# Side-chain swaps in a minibinder against a putative thiamine-phosphate pyrophosphorylase

The binder covered a surface of a putative thiamine-phosphate pyrophosphorylase where largely hydrophobic strands were bordered by acidic loops. In the 75-residue starting design, helix 2 lay across this surface, with helices 1 and 3 reaching its edges.

Target sequence: MTDTTTAADDLPQIYLISPPTFDLDVFPDLMARCLDAVETSCVRLSLATRDEDVIQRAADSLRQITHDRDIALVIENHALLVERLGLDGVHLTDGSRSVHKMRRDLGEDAIVGTYCGTSRHDGMTAGDMGADYVSFGPVGQSLLGTGERATLDLFQWWSEMIEVPAVTEGGLDEELIRQLAPYSDFFGFGEEIWATEDPVATYQRLVAATRG

Starting binder sequence: MSFEEILELLEELKRRARHNRRLRFLVNMIMRRFRRSEADDDDDDDERWSDWYDARYLIRRLRRRLEAVERRERE

Folding the sequences together gives this model.
Amino acid sequence: MTDTTTAADDLPQIYLISPPTFDLDVFPDLMARCLDAVETSCVRLSLATRDEDVIQRAADSLRQITHDRDIALVIENHALLVERLGLDGVHLTDGSRSVHKMRRDLGEDAIVGTYCGTSRHDGMTAGDMGADYVSFGPVGQSLLGTGERATLDLFQWWSEMIEVPAVTEGGLDEELIRQLAPYSDFFGFGEEIWATEDPVATYQRLVAATRG
Amino acid sequence: MSFEEILELLEELKRRARHNRRLRFLVNMIMRRFRRSEADDDDDDDERWSDWYDARYLIRRLRRRLEAVERRERE
Repeated sequence: MTDTTTAADDLPQIYLISPPTFDLDVFPDLMARCLDAVETSCVRLSLATRDEDVIQRAADSLRQITHDRDIALVIENHALLVERLGLDGVHLTDGSRSVHKMRRDLGEDAIVGTYCGTSRHDGMTAGDMGADYVSFGPVGQSLLGTGERATLDLFQWWSEMIEVPAVTEGGLDEELIRQLAPYSDFFGFGEEIWATEDPVATYQRLVAATRG
Repeated sequence: MSFEEILELLEELKRRARHNRRLRFLVNMIMRRFRRSEADDDDDDDERWSDWYDARYLIRRLRRRLEAVERRERE
């Protein structure tokens, strides 16, 4: 009868992860083009550097881009910048271990997510401790080419048994995306996009695969 | 609270939160999980009530967050 909106509400959401290093004179414009090309729910700033000035400048620059587009920005660790710069939340990298502290320190309004690797138990504990979402991965090959991978069985089980949303990330390609889309709340894209000649086109292609 | 009442509440929260990026992100996450739980053809009602009880808890937390944001905006 009416035009159904269930397709949009039933589709995985899209989560974009920054490269671990980038040029502040170049990357923000590239990211803006990606965000203009693909409906994106959240951006994660993930920097390898420990230089606080670089981190603060990067966070402030990306915040302007995301907030101009009304997109949430979370920062990997560095929780003090959430309040200082008005970021939307934090993405932790130590599973459940710091979630309770971060929820307490940041309050109920901030987004708290955390990377739980391949451990559904760690993911469950993170939810109990106050995480808004968890992430699992890598699902595909990484540059290191070793280590445990989050399997289809993990996402199937999680989607059926656990209410806390999960981000599917790490080494995604179109085949993995199609396989995992029925069981994923979010797909998180990072180096799958940035390591290509045309990140915008790659982002569009990978996101199209989430739509089936 | 019935499944349909929870869905109606989530739609209301989605409308109220549409101008707050943090809340919209969280509402959309919860709504997708709730709708997928409804669409699953789960066998037993006992296990299903446990799942949507957790959803009601998450919804109450979200409502409190929205109310706090709305209070600050009036100031």

All structures and outcomes were computed, and none was confirmed by experiment. Each candidate was compared with its parent, the best design up to that point. Swaps always refer to binder residues.

## E11→R, R22→K, R35→K and D51→Y

This candidate's predicted affinity stayed about level with that of the parent, which was retained. In the parent, E11 of helix 1 sat near the like-charged target D9, while R22 and R35 of helix 2 formed salt bridges with target D88 and D9. D51 of helix 3 had no stable contact. The candidate could not be placed reliably, so any benefit from removing the repulsion remained unknown.

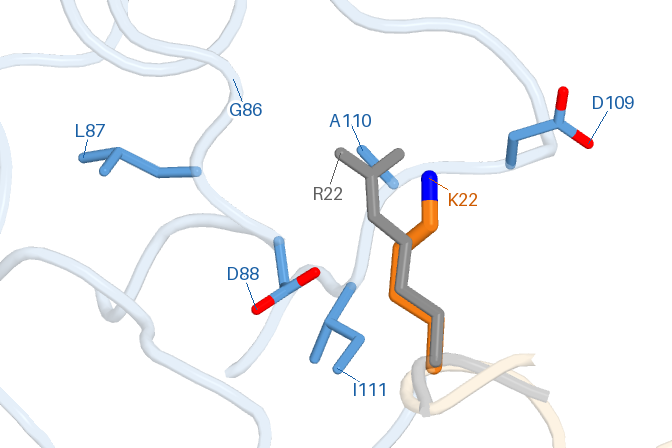
R22→K near target L87, D88 and I111, with the old side chain in gray, the new one in orange and target residues in blue. In every panel, a dashed line is a polar contact in that particular model; some don't hold up in repeat predictions, and the text doesn't count them.

## R21→P, R22→E, F25→I and D51→A

Of the two designs, the parent was the better predicted binder. Its R21 paired with target D70 and D88, R22 also paired with D88, and F25 rested on the strand residues C42, I111, Y133 and F186. The candidate's position was uncertain. A carboxylate near D88 or a shorter side chain on the strands may have hurt, but neither was tested alone.

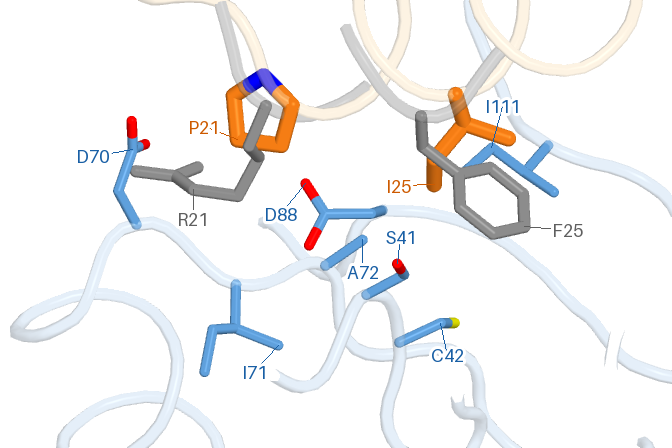
F25→I and R21→P, laid onto the parent's pose, near target C42, D70, D88 and I111.

## R35→Y

The computed effect on binding was essentially null, and the parent was kept. Tyrosine could not supply the charge with which R35 paired with target D9. Although the new binding geometry was unresolved, the result suggested that this salt bridge contributed little.

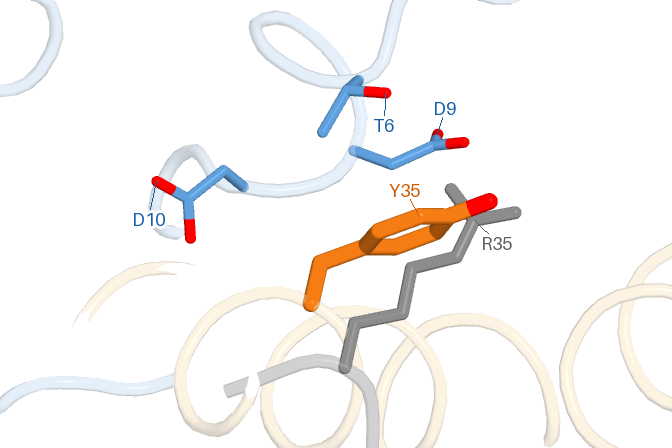
R35→Y near target T6, D9 and D10.

## R24→G

Predicted affinity remained close to the parent's, and the swap was not adopted. R24 of helix 2 had formed a salt bridge with target D70 and a hydrogen bond to its backbone. Glycine has no side chain for either, so both appeared dispensable, though the candidate's placement was uncertain.

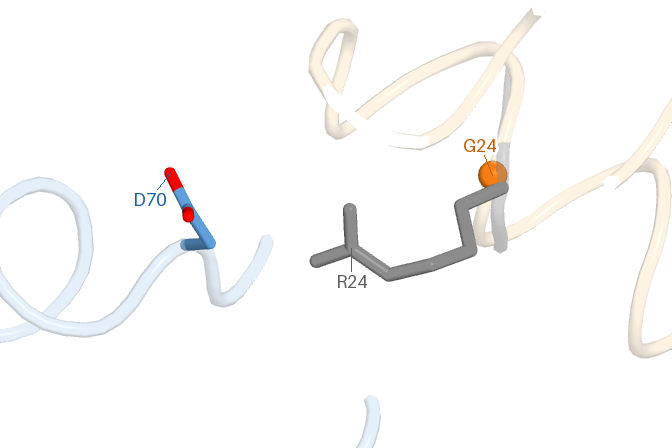
R24→G beside target D70.

## M29→I, R33→I and L58→I

The parent was expected to bind better than this candidate and was retained. On helix 2, M29 had touched target Y133, P165 and F186, while R33 paired with D185 and hydrogen-bonded to the backbone of W158, I162 and V164. L58 of helix 3 only grazed target E163. No dependable pose emerged, but isoleucine's inability to replace the polar bonds of R33 was a plausible cause.

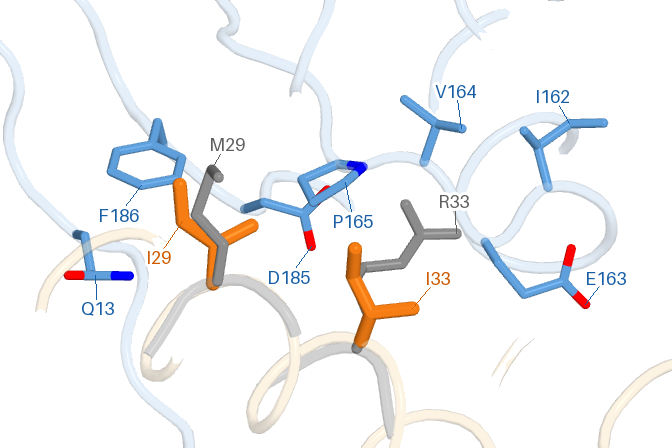
R33→I and M29→I, laid onto the parent's pose, near target I162, P165, D185 and F186.

## R21→H, R24→H, F25→H and R33→W

The predicted effect was unfavorable, and the set was discarded. It replaced the arginines facing target D70, D88 and D185 with largely uncharged rings and put a polar ring on the hydrophobic strands. Either change could have weakened the interface, and the candidate was not placed reliably enough to tell.

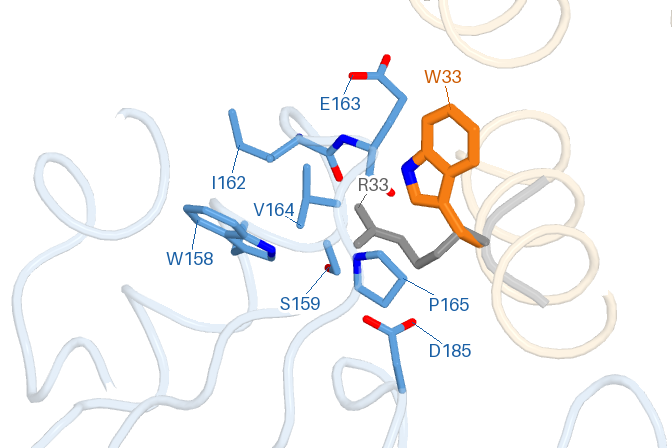
R33→W, laid onto the parent's pose, near target W158, I162, V164 and D185.

## R21→P, R22→G, D54→N and A55→F

Predicted affinity rose above the parent's, and this candidate became the new parent. P21 gave up arginine's salt bridges but stayed against target H67, D70, I71 and A72. G22 traded its salt bridge with target D88 for a backbone hydrogen bond. On helix 3, N54 hydrogen-bonded to target E163, which aspartate had only touched, and F55 added a contact with the same residue.

Proline suits the start of a helix, and a neutral amide suits a neighboring glutamate better than an acid does. No swap could be credited alone, however, and R21→P had also appeared in a candidate that fared worse.

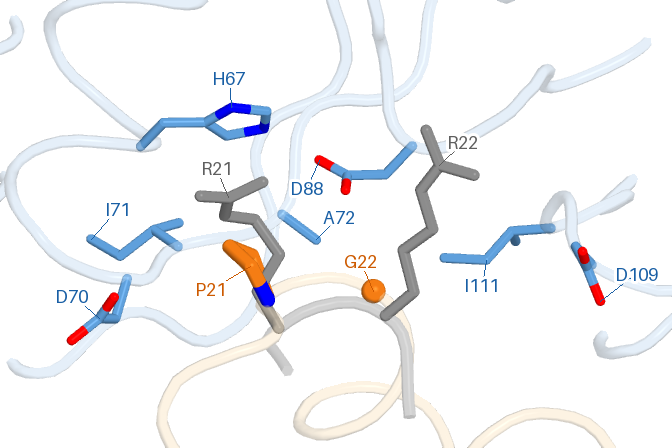
R21→P and R22→G near target H67, D70, I71, A72 and D88.

## F25→Y, R32→K, N54→D and L58→I

The parent was by far the better predicted binder and stayed in place. Its F25 occupied the strand patch, R32 of helix 2 touched target L11 and P12 and bonded to the S184 backbone, and N54 and L58 met target E163. The candidate had no well-defined pose. A hydroxyl in the hydrophobic patch and an acid restored beside E163 were both possible liabilities.

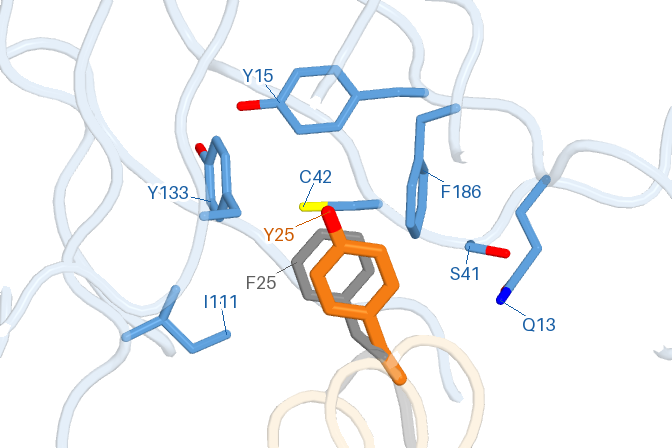
F25→Y near target Y15, C42, I111, Y133 and F186.

## M29→A

The computed effect on binding was favorable, and the swap was carried forward. A29 lost methionine's contact with target Y133 but still touched P165 and F186. The backbone of binder F25 gained a hydrogen bond to target Q13, and R33 regained one to the V164 backbone, while binder G22, L26 and R33 lost other contacts. The small side chain may have let helix 2 settle closer, which the earlier isoleucine might not have allowed.

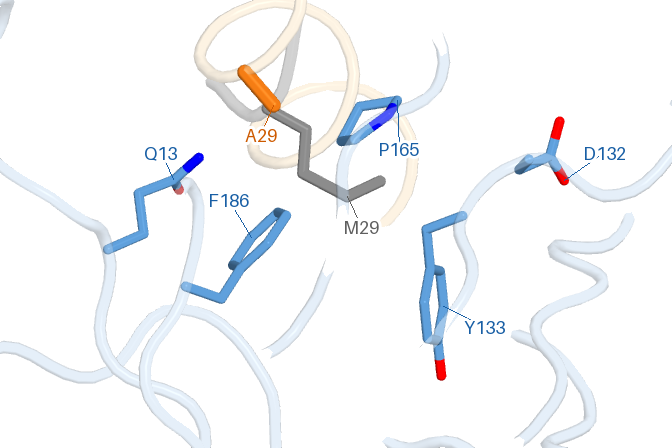
M29→A near target Q13, Y133, P165 and F186.

## F25→M

Predicted affinity climbed above the parent's, making this the next parent. M25 kept the backbone hydrogen bond to target Q13 and the contacts with C42, I111, Y133 and F186, and it touched S41 in place of A72. So small a change in contacts did not explain the gain. A flexible, unbranched hydrophobe may have fitted better than a ring or a branched chain.

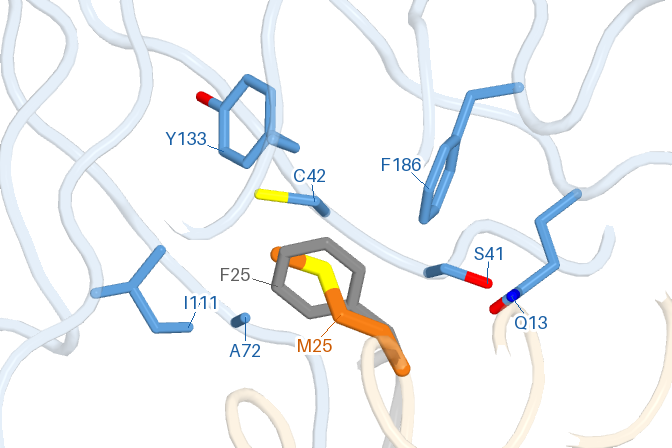
F25→M near target S41, C42, I111, Y133 and F186.

## R24→H, R32→Y and R72→N

Neither design was clearly the better predicted binder, so the parent stayed. H24 lost the bonds to target D70, and N72 of helix 3 lost a salt bridge to target D109. Y32 lay against target D10, L11 and D185 without arginine's hydrogen bonds to the backbone. These links seemed expendable, although a new salt bridge from binder R61 to target D132 may have compensated.

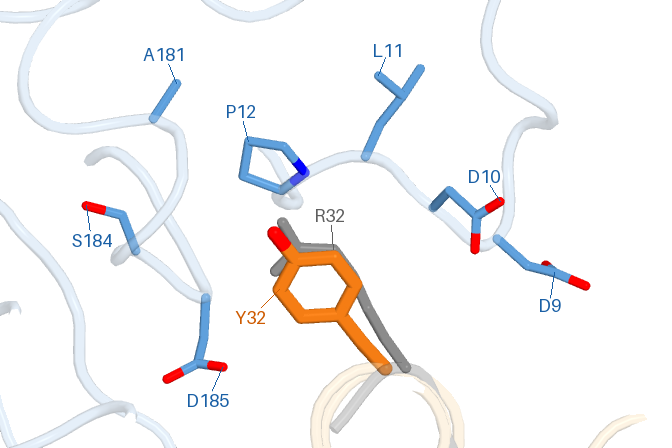
R32→Y near target D10, L11, P12, S184 and D185.

## L23→E, R33→M and R61→L

The predicted effect was unfavorable, and the swaps were dropped. Position 23 had no lasting target contact in either design. M33 touched target E163 and P165 but lost the salt bridge to D185 and the backbone bonds to S159 and I162. L61 removed a positive charge near target R103 and only brushed D132.

The binder shifted, bringing its W49 and Y53 onto target M124 and taking F55 off E163. As with isoleucine and tryptophan, the missing charge at position 33 was a likely but unisolated cause.

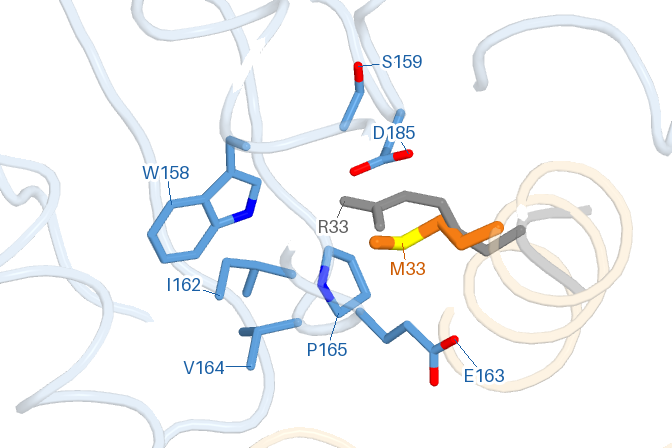
R33→M near target S159, I162, E163, P165 and D185.

## R33→K, D51→A and A68→R

Predicted affinity exceeded the parent's, and all three swaps were kept. K33 preserved the salt bridge to target D185 and the bond to the I162 backbone, leaving S159 and touching V164 and P165. A51 removed an acid near target E163. On helix 3, R68 formed a salt bridge with target D109, which alanine had hardly reached, and binder R65 also engaged D109. Better charge matching probably helped, though the individual contributions were not separated.

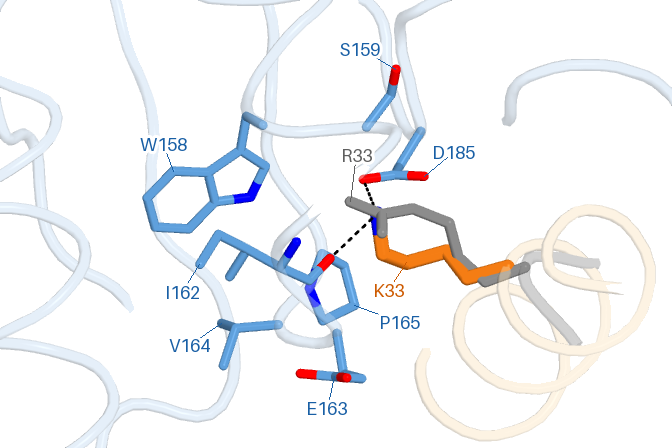
R33→K near target I162, E163, V164, P165 and D185.

## F55→Y

The candidate and the parent were predicted to bind about equally, and F55 was retained. Both rings lay against target E163, and the added hydroxyl gained no hydrogen bond to the target. The salt bridge from binder R35 to target D9 disappeared without evident cost.

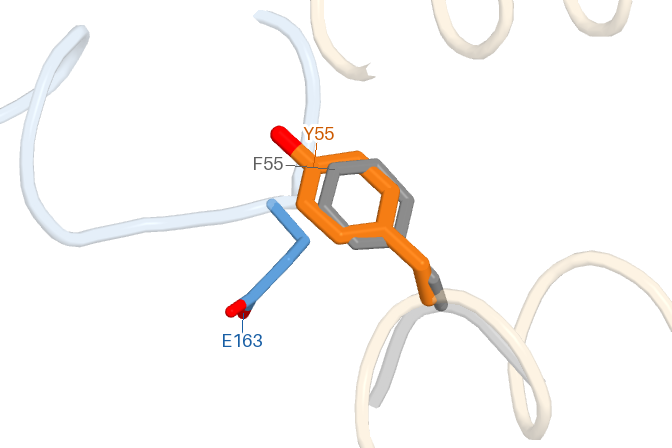
F55→Y beside target E163.

## K14→H, A51→W, N54→L and R72→N

The computed effect on binding was unfavorable, leaving the parent in place. H14 of helix 1 and N72 lost salt bridges to target D9 and D109, and L54 touched target E163 without asparagine's hydrogen bond. W51 reached target E160 and binder N28 bonded to target Q13, but these gains apparently fell short. Since R72→N had been tolerated in another set, the other swaps were likelier causes.

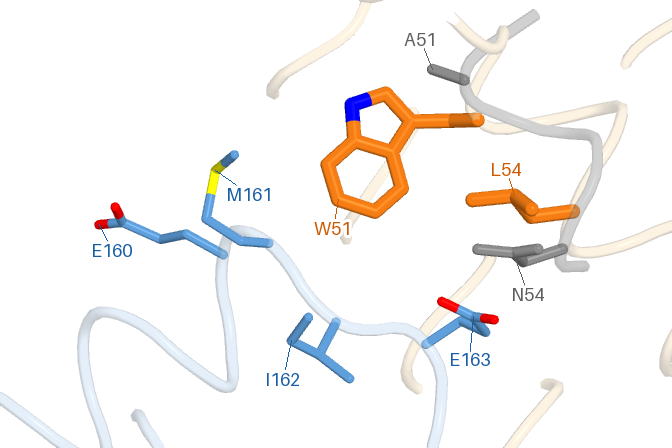
N54→L and A51→W near target E160, M161, I162 and E163.

## Final design and interface preferences

The best design carried R21→P, R22→G, F25→M, M29→A, R33→K, D51→A, D54→N, A55→F and A68→R. It was predicted to bind far better than the starting design, with a confidently modelled interface.

Final binder sequence: MSFEEILELLEELKRRARHNPGLRMLVNAIMRKFRRSEADDDDDDDERWSAWYNFRYLIRRLRRRLERVERRERE

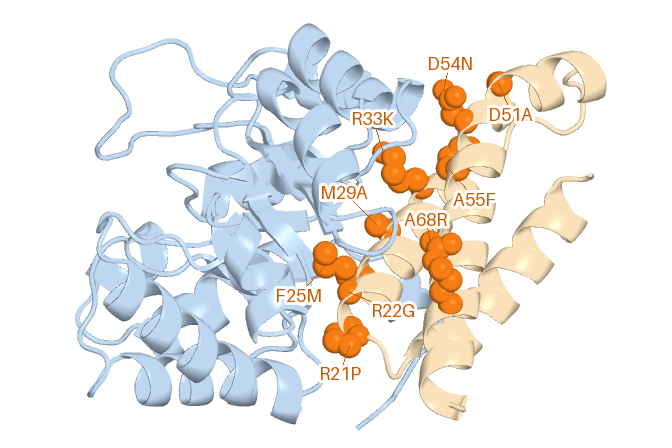
The final complex, with the target in pale blue, the binder in pale orange and side chains that differ from the start as orange spheres.

The predictions favored a close hydrophobic fit between helix 2 and the target's strands. Methionine at binder position 25, against target C42, I111 and F186, and alanine at 29, against P165 and F186, were each supported by a single swap.

Evidence elsewhere came mostly from combined swaps. It favored a positive side chain at binder position 33 for target D185 and the nearby backbone, asparagine at 54 and an aromatic ring at 55 beside E163, and arginine at 68 for D109. Proline and glycine served at 21 and 22 without salt bridges, and the arginines at 24 and 35 appeared optional.

The predictions argued against polar rings or branching at position 25, bulk at 29, an uncharged side chain at 33, and acids at 22, 51 or 54, where they would face the target's own carboxylates.